Designing a minibinder for a Phytophthora PfkB domain protein

The target is a carbohydrate kinase PfkB domain-containing protein from Phytophthora, possibly a single domain of it: MTQTRRHILVVGSVGAYIVVEVDRMPARGETLSASKSDTGNVYPGGKGDNQAATIAKLIGADHPTLTTKMACQFGNDNHGNMIKETLQSVGVDTSLSSQAKCSSGLAVVFVYPDGDNSIVIVSGANSA

The starting binder is: GLSPRERKIQEKIDAAAIEYLKIAEEAELPVTLDEIKEVLAEQIKSGLINWPELGPEGVKVGPD

This is the structural model for those sequences.
């Protein structure tokens, strides 16, 4: 039995996220150590990335007729390549996306012990 | 019990899962709220998604 193919299209942002766990933000001129030695990893992120990856996992790789498609601009750098490959690895179709002429967006996220955060964003390709 | 950090993350997972349930219903995916929460938690743990997108805070750095 043949069924009509469908997709869920995610239009949104992607970026590289550096997550650092801290007890507090440093004051101007201050040098602080992170609260954990294994923090500072780089992750794919952005609302579009999170949505596309999550929807792809909910659909599953073997769904006969439904796929996830992503429309975004990947940065022209190693971060952009990593994010694209990660989305593809979970089954996201990136054929509607393009490569920007500039670098990927970057977010540096400081996570406090209570789970709140502070974020510094470099928009990069997301603003293109 | 959960640490304060784990509690905050779980609250964000719970809120986001409601939004994904609506998408799943529209797409006719037979997933439950609990299954969606498990997917979100596992993806955060594995680094496939990150929870900091649950609220941007901070200042843009660099040219606009």
């Amino acid at each position: 039995m043949t069924q009509t193919r469908r997709h869920i299209l995610v239009v949104g942002s992607v970026g590289a996220y550096i997550v650092v766990e801290v007890d507090r933000m440093p004051a101007r001129g201050e040098t602080l150590s992170a609260s954990k030695s294994d923090t500072g990893n780089v992750y794919p992120g952005g609302k579009g990335d999170n949505q596309a990856a999550t929807i792809a996992k909910l659909i599953g790789a073997d769904h006969p007729t439904l796929t996830t498609k992503m429309a975004c601009q990947f940065g022209n750098d190693n971060h952009g390549n990593m994010i694209k490959e990660t989305l593809q690895s979970v089954g996201v179709d990136t054929s509607l996306s393009s490569q920007a002429k500039c670098s990927s967006g970057l977010a540096v996220v400081f996570v406090y012990p209570d789970g709140d955060n502070s974020i510094v964003i470099v928009s990069g390709a997301n603003s293109a | 019990g959960l640490s304060p950090r784990e509690r905050k993350i779980q609250e964000k997972i719970d809120a986001a899962a409601i939004e994904y349930l609506k998408i799943a219903e529209e797409a006719e995916l037979p997933v439950t709220l609990d299954e969606i929460k498990e997917v979100l938690a596992e993806q955060i743990k594995s680094g496939l998604i990150n929870w900091p997108e649950l609220g941007p805070e901070g200042v843009k750095v660099g040219p606009d």

Every structure and binding outcome here is a computer prediction, not a measurement.

What does Gly62Val do in the binder's strand? The swap is expected to help, and this design becomes the incumbent, the best so far. Glycine had no lasting contact, whereas valine rests against the target's His7 and hydrogen-bonds to it through the backbone. Valine's preference for strands may steady this pairing.

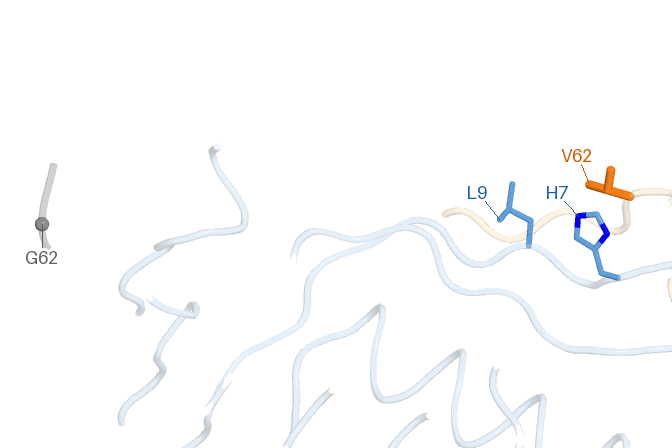
Gly62Val beside target His7 and Leu9, with the old residue gray, the new one orange and the target's residues blue. Only one of the repeated predictions is pictured each time, with dashes for its possible hydrogen bonds; the description keeps to bonds found in a majority of the models.

How do Gly55Glu, Pro56Leu and Glu57Thr fare in the loop before that strand? They come out ahead in the prediction, and all are kept. Glu55 only grazes the target, and Leu56 lies against target Gln51 as proline did. Thr57 trades a salt bridge with target Lys47 for a side-chain hydrogen bond to Gln51. No one swap can be credited.

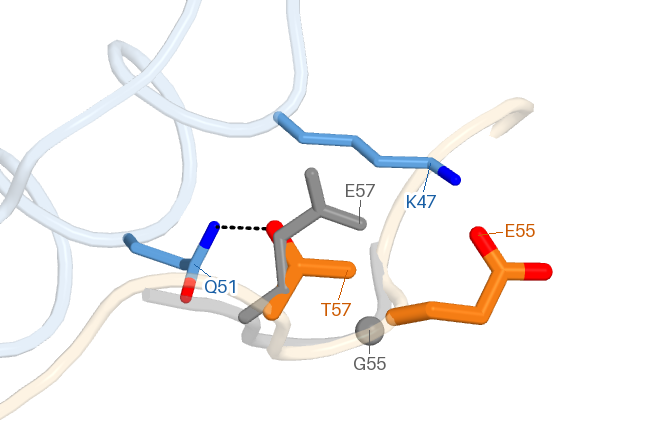
Glu57Thr and Gly55Glu with target Lys47 and Gln51.

What about Tyr20Leu, Ile49Trp and Lys60His? By the model, this binder is less likely to bind than the incumbent. Tyr20, in the first helix, covered target Gln51, Thr54, Ile55 and Leu58, while the smaller leucine reaches only Ile55. Loop position 49 exchanges target Asn50 for Val111, and His60 keeps the strand's backbone bond to target Leu9. Losing the ring's coverage is a plausible cost, though it is not tested alone.

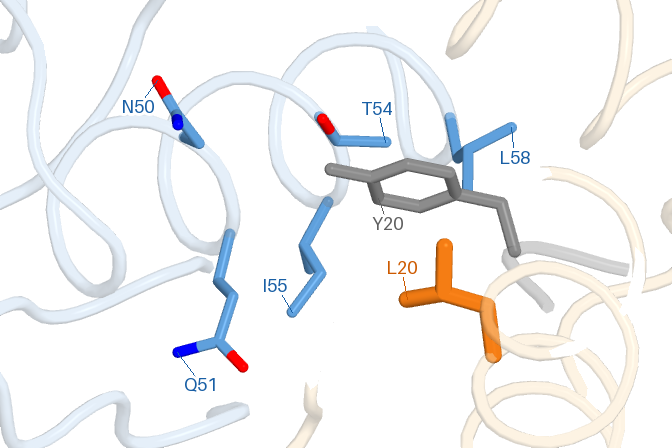
Tyr20Leu with target Asn50, Gln51, Thr54, Ile55 and Leu58.

What follows from Glu55Asp with Asp64Asn? The pair is inferior by the score. Asp55 gains a salt bridge to target Lys47. At the binder's C-terminus, however, neutral asparagine gives up aspartate's salt bridge to target Arg5 and its hydrogen bonds to His7, which may outweigh that gain.

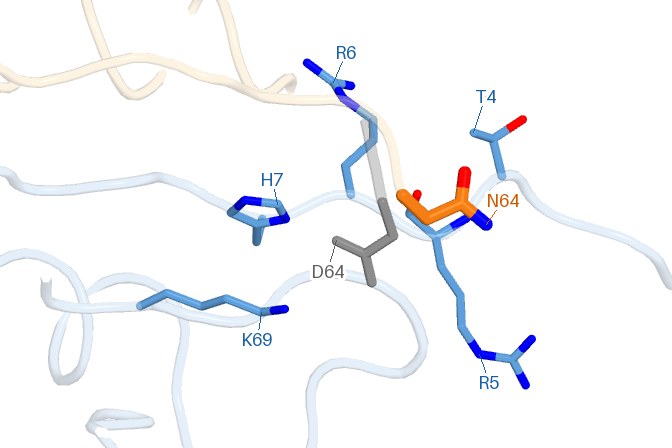
Asp64Asn with target Thr4, Arg5, Arg6, His7 and Lys69.

Do the loop swaps Glu53Thr and Leu54Ala matter? The prediction is about level, so the incumbent stays. Threonine loses glutamate's hydrogen bond to target Tyr17 and only brushes Lys47 and Gln51. Leu54 had little contact, and alanine has none that lasts. The contacts do not explain why these losses are tolerated.

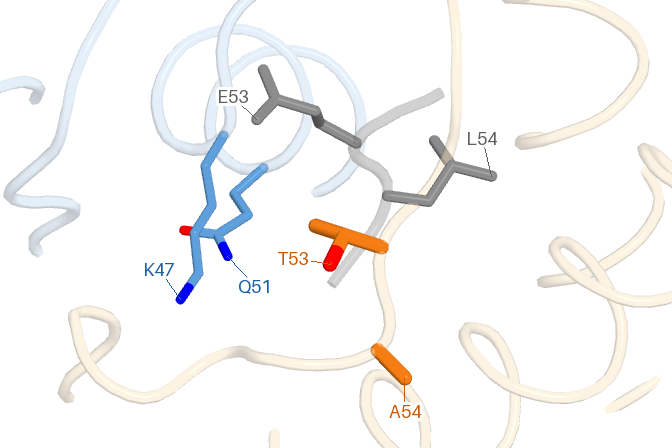
Glu53Thr and Leu54Ala near target Lys47 and Gln51.

How does the binder take Ile23Tyr, Leu29Pro and Leu54Arg? Together they are expected to hurt. Tyr23, in the first helix, keeps its contact with target Ile8 and adds Ile55, while Arg54 finds no stable partner. In the loop between the helices, proline loses Leu29's hold on target Ile59 and Leu66. Uncovering that hydrophobic patch could be the cost.

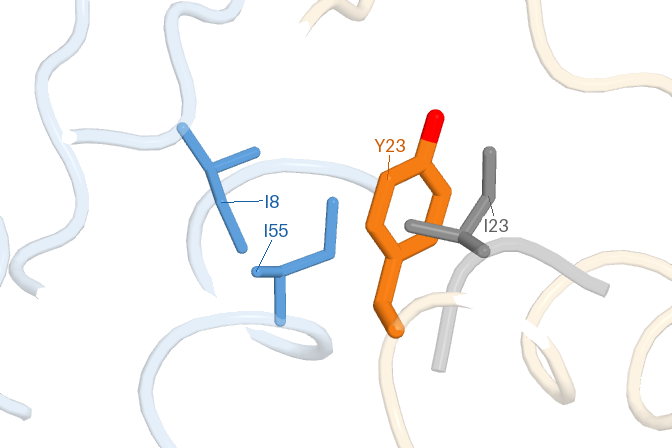
Ile23Tyr with target Ile8 and Ile55.

What if Arg5Thr, Thr57Glu and Asp64Asn come together? The model sees about the same chance of binding, and none is kept. Thr5, in the first helix, loses the salt bridge to target Glu21, and Asn64 loses the one to target Arg5. Glu57 regains its bridge to target Lys47. That might offset the losses, but the effects cannot be separated.

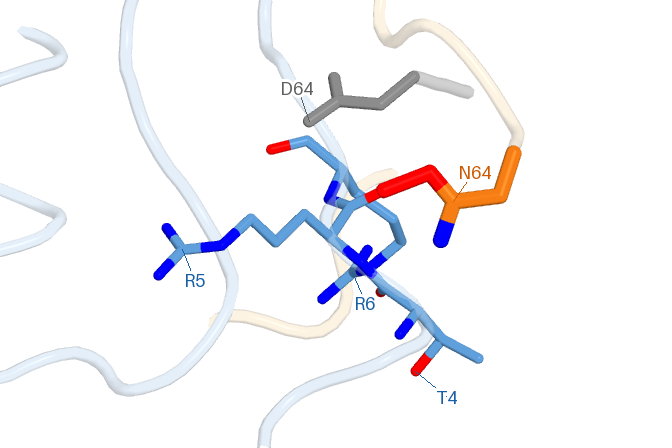
Asp64Asn with target Thr4, Arg5 and Arg6.

Where do the loop swaps Val31Thr, Leu48Ala and Leu54Phe leave the design? It comes out behind in the prediction. Position 31 skims target Leu58 either way, and Phe54 makes no lasting contact. Alanine is too short to reach target Val90 as Leu48 did, so lost hydrophobic contact is a possible cause.

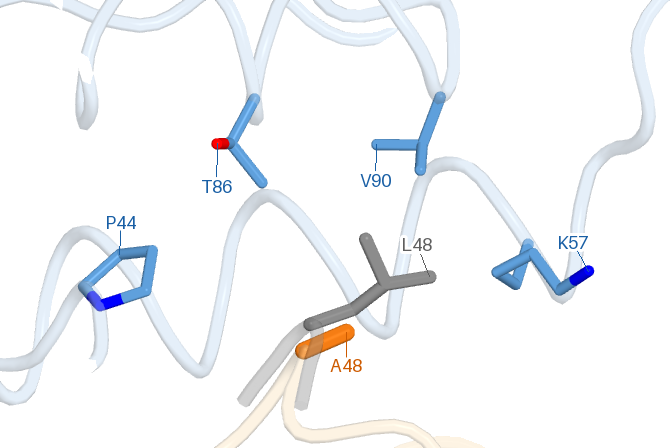
Leu48Ala with target Pro44, Lys57, Thr86 and Val90.

What happens with Lys8Ser and Asn50Ser? The result is superior by the score and becomes the incumbent. Ser8, in the first helix, replaces a salt bridge to target Asp116 with a hydrogen bond to the backbone of Gly115. The binder's Ser50 keeps its contacts with target Tyr17 and Asn50 and adds a backbone bond to Pro44. A smaller side chain may let this loop sit closer, though the gain belongs to the pair.

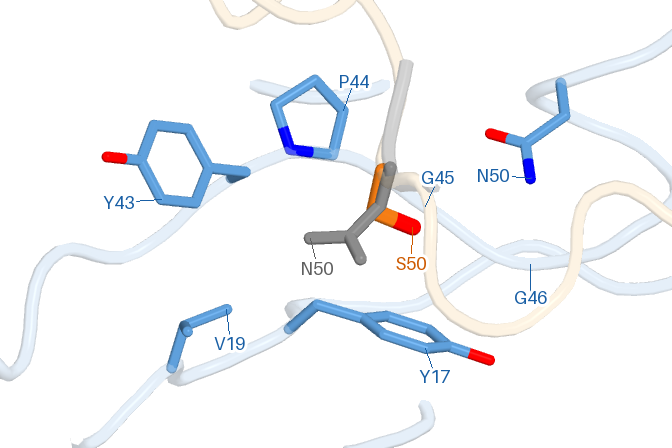
The binder's Asn50Ser with target Tyr17, Pro44, Gly45 and Asn50.

What does Asp64Asn do alone? It is expected to hurt. Asparagine still touches target Arg5 and Arg6, but the salt bridge and backbone bond to Arg5 disappear, along with the hydrogen bonds to His7. Since the side chains are similar in size, this basic stretch probably favors the negative charge, even though the swap was tolerated alongside Arg5Thr and Thr57Glu.

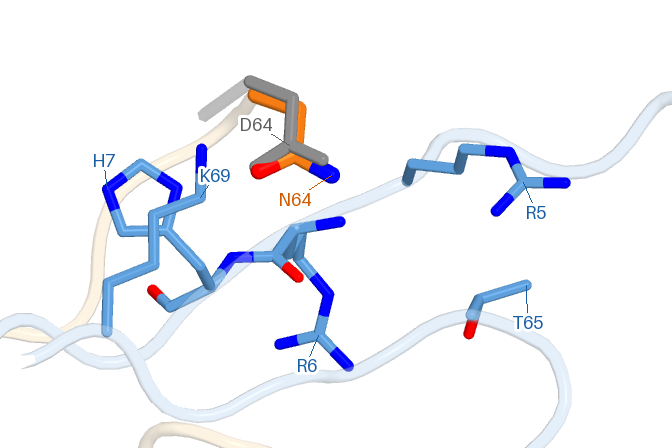
Asp64Asn with target Arg5, Arg6, His7, Thr65 and Lys69.

Does Ser8Arg change anything? The designs are roughly tied by the score, and serine stays. Arginine remains against target Gly115 but exchanges the hydrogen bond to its backbone for a salt bridge to Asp116. Either polar arrangement seems to serve.

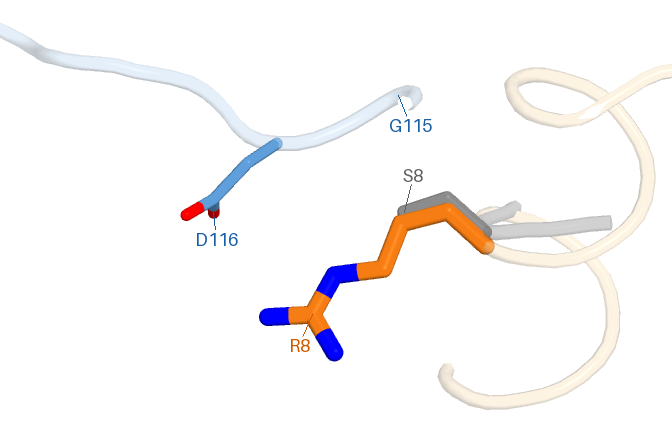
Ser8Arg with target Gly115 and Asp116.

And Leu21Lys, in the first helix? No real change in binding is expected, and it is not kept. Neither side chain holds a contact with the target, which probably explains why a new charge matters so little here.

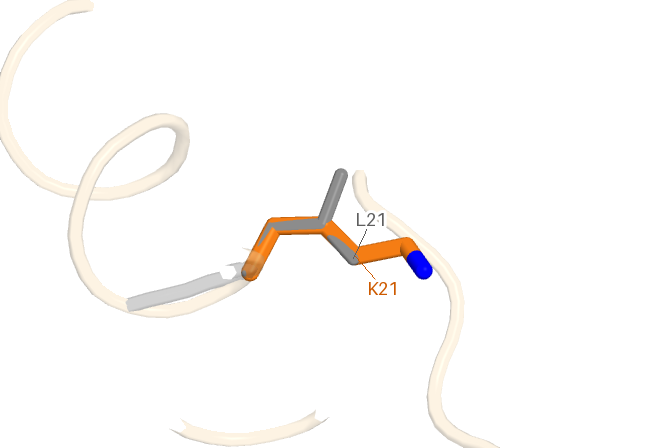
Leu21Lys, with no target residue close enough to be drawn.

How do Ile36Val and Asp64Tyr compare with the incumbent? They come out far behind in the prediction. Val36, in the second helix, still meets target Leu58. Bulky, neutral Tyr64 touches only target Arg6 and loses aspartate's bonds to Arg5 and His7. That fits the result for asparagine alone, although the shorter side chain at 36 may contribute.

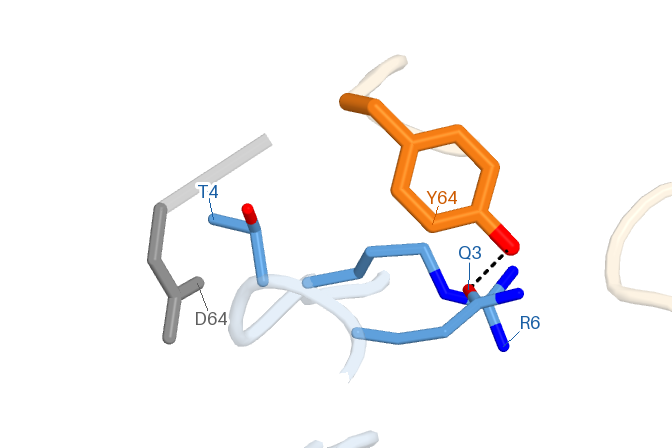
Asp64Tyr with target Gln3, Thr4 and Arg6.

What comes of Ser8Arg with Ser50Pro? This binder is much less likely to bind, by the model. Arg8 again bridges to target Asp116, and since that swap was neutral alone, proline is the likely cause. It touches target Tyr17 and Gly45 but loses serine's backbone bonds to Pro44 and Asn50. Proline has no backbone NH to donate, and its ring restricts the loop's shape.

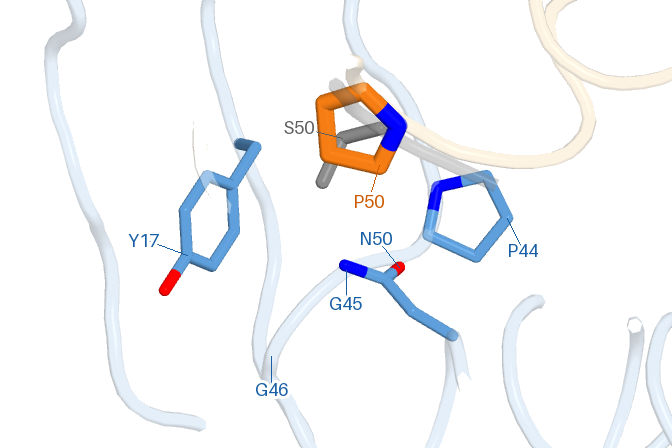
Ser50Pro with target Tyr17, Pro44, Gly45, Gly46 and Asn50.

What is the effect of Glu53Met? It is inferior by the score. Methionine keeps the contacts with target Tyr17, Lys47 and Asn50 but loses the hydrogen bond to Tyr17. Threonine lost that bond too, without a net penalty when paired with Leu54Ala, so the bond is not a full explanation. A long nonpolar side chain may suit this polar spot poorly.

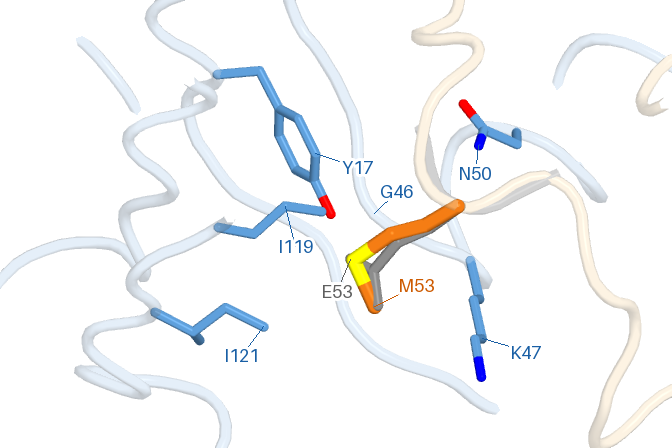
Glu53Met with target Tyr17, Lys47, Asn50, Ile119 and Ile121.

How does Ser8Arg fare with Val61Phe? The pair is expected to help, and both swaps are kept. Arg8 rests against target Gly115, this time without a salt bridge. In the strand, Val61 touched target Arg6, whereas phenylalanine lies against Ile8, a good hydrophobic partner for its ring. As Ser8Arg alone was neutral, Phe61 probably supplies the gain.

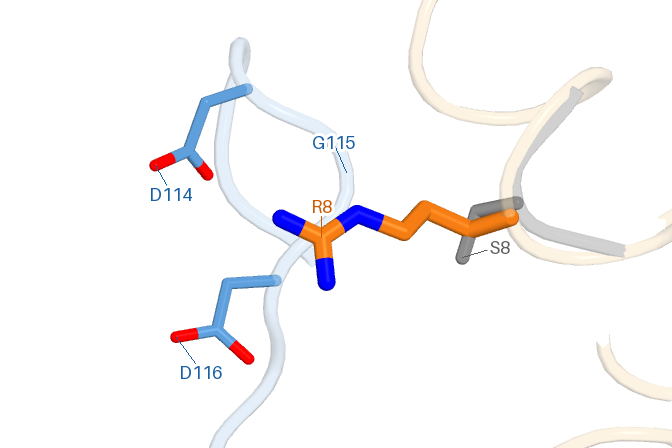
Ser8Arg with target Asp114, Gly115 and Asp116.

This design is the best overall, with a confidently modelled interface, and it comes out far ahead of the start in the prediction. It carries Lys8Arg, Asn50Ser, Gly55Glu, Pro56Leu, Glu57Thr, Val61Phe and Gly62Val.

Its sequence is: GLSPRERRIQEKIDAAAIEYLKIAEEAELPVTLDEIKEVLAEQIKSGLISWPELELTGVKFVPD

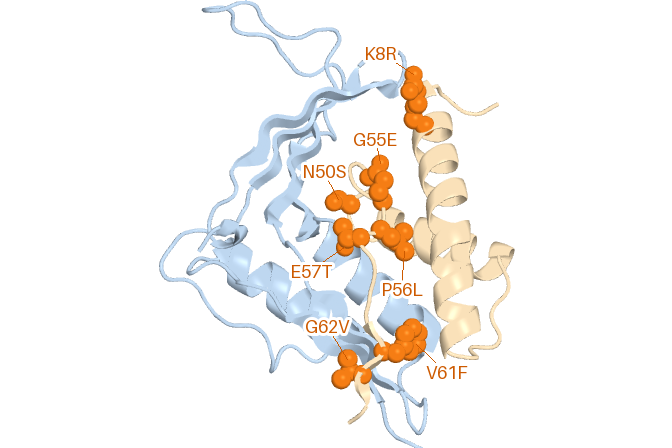
The final complex, with the target pale blue, the binder pale orange and the side chains that differ from the start as orange spheres.

What does this target want from a binder? The predictions favor a strand that pairs with the target's backbone at His7 and Leu9, with valine at binder position 62, an aromatic ring at 61 against target Ile8, and aspartate at 64 beside target Arg5 and His7.

The favored designs also cover the target's helical face, from Gln51 to Ile59, with the binder's Tyr20, Leu29, Ile36, Val39 and Leu40, while binder Leu48 reaches target Val90. Much of this support comes from combined swaps or unchanged positions, so it is less certain. In the long loop, the predictions favor serine at 50, with its backbone free to bond to target Pro44, and polar side chains at 53 and 57, near target Tyr17 and Gln51. Binder position 8 accepts serine or arginine, and 21 tolerates lysine.

The predictions argue most clearly against proline at binder position 50, methionine at 53 and a neutral residue at 64, and more tentatively against shrinking Tyr20 or Leu48 or putting proline at 29.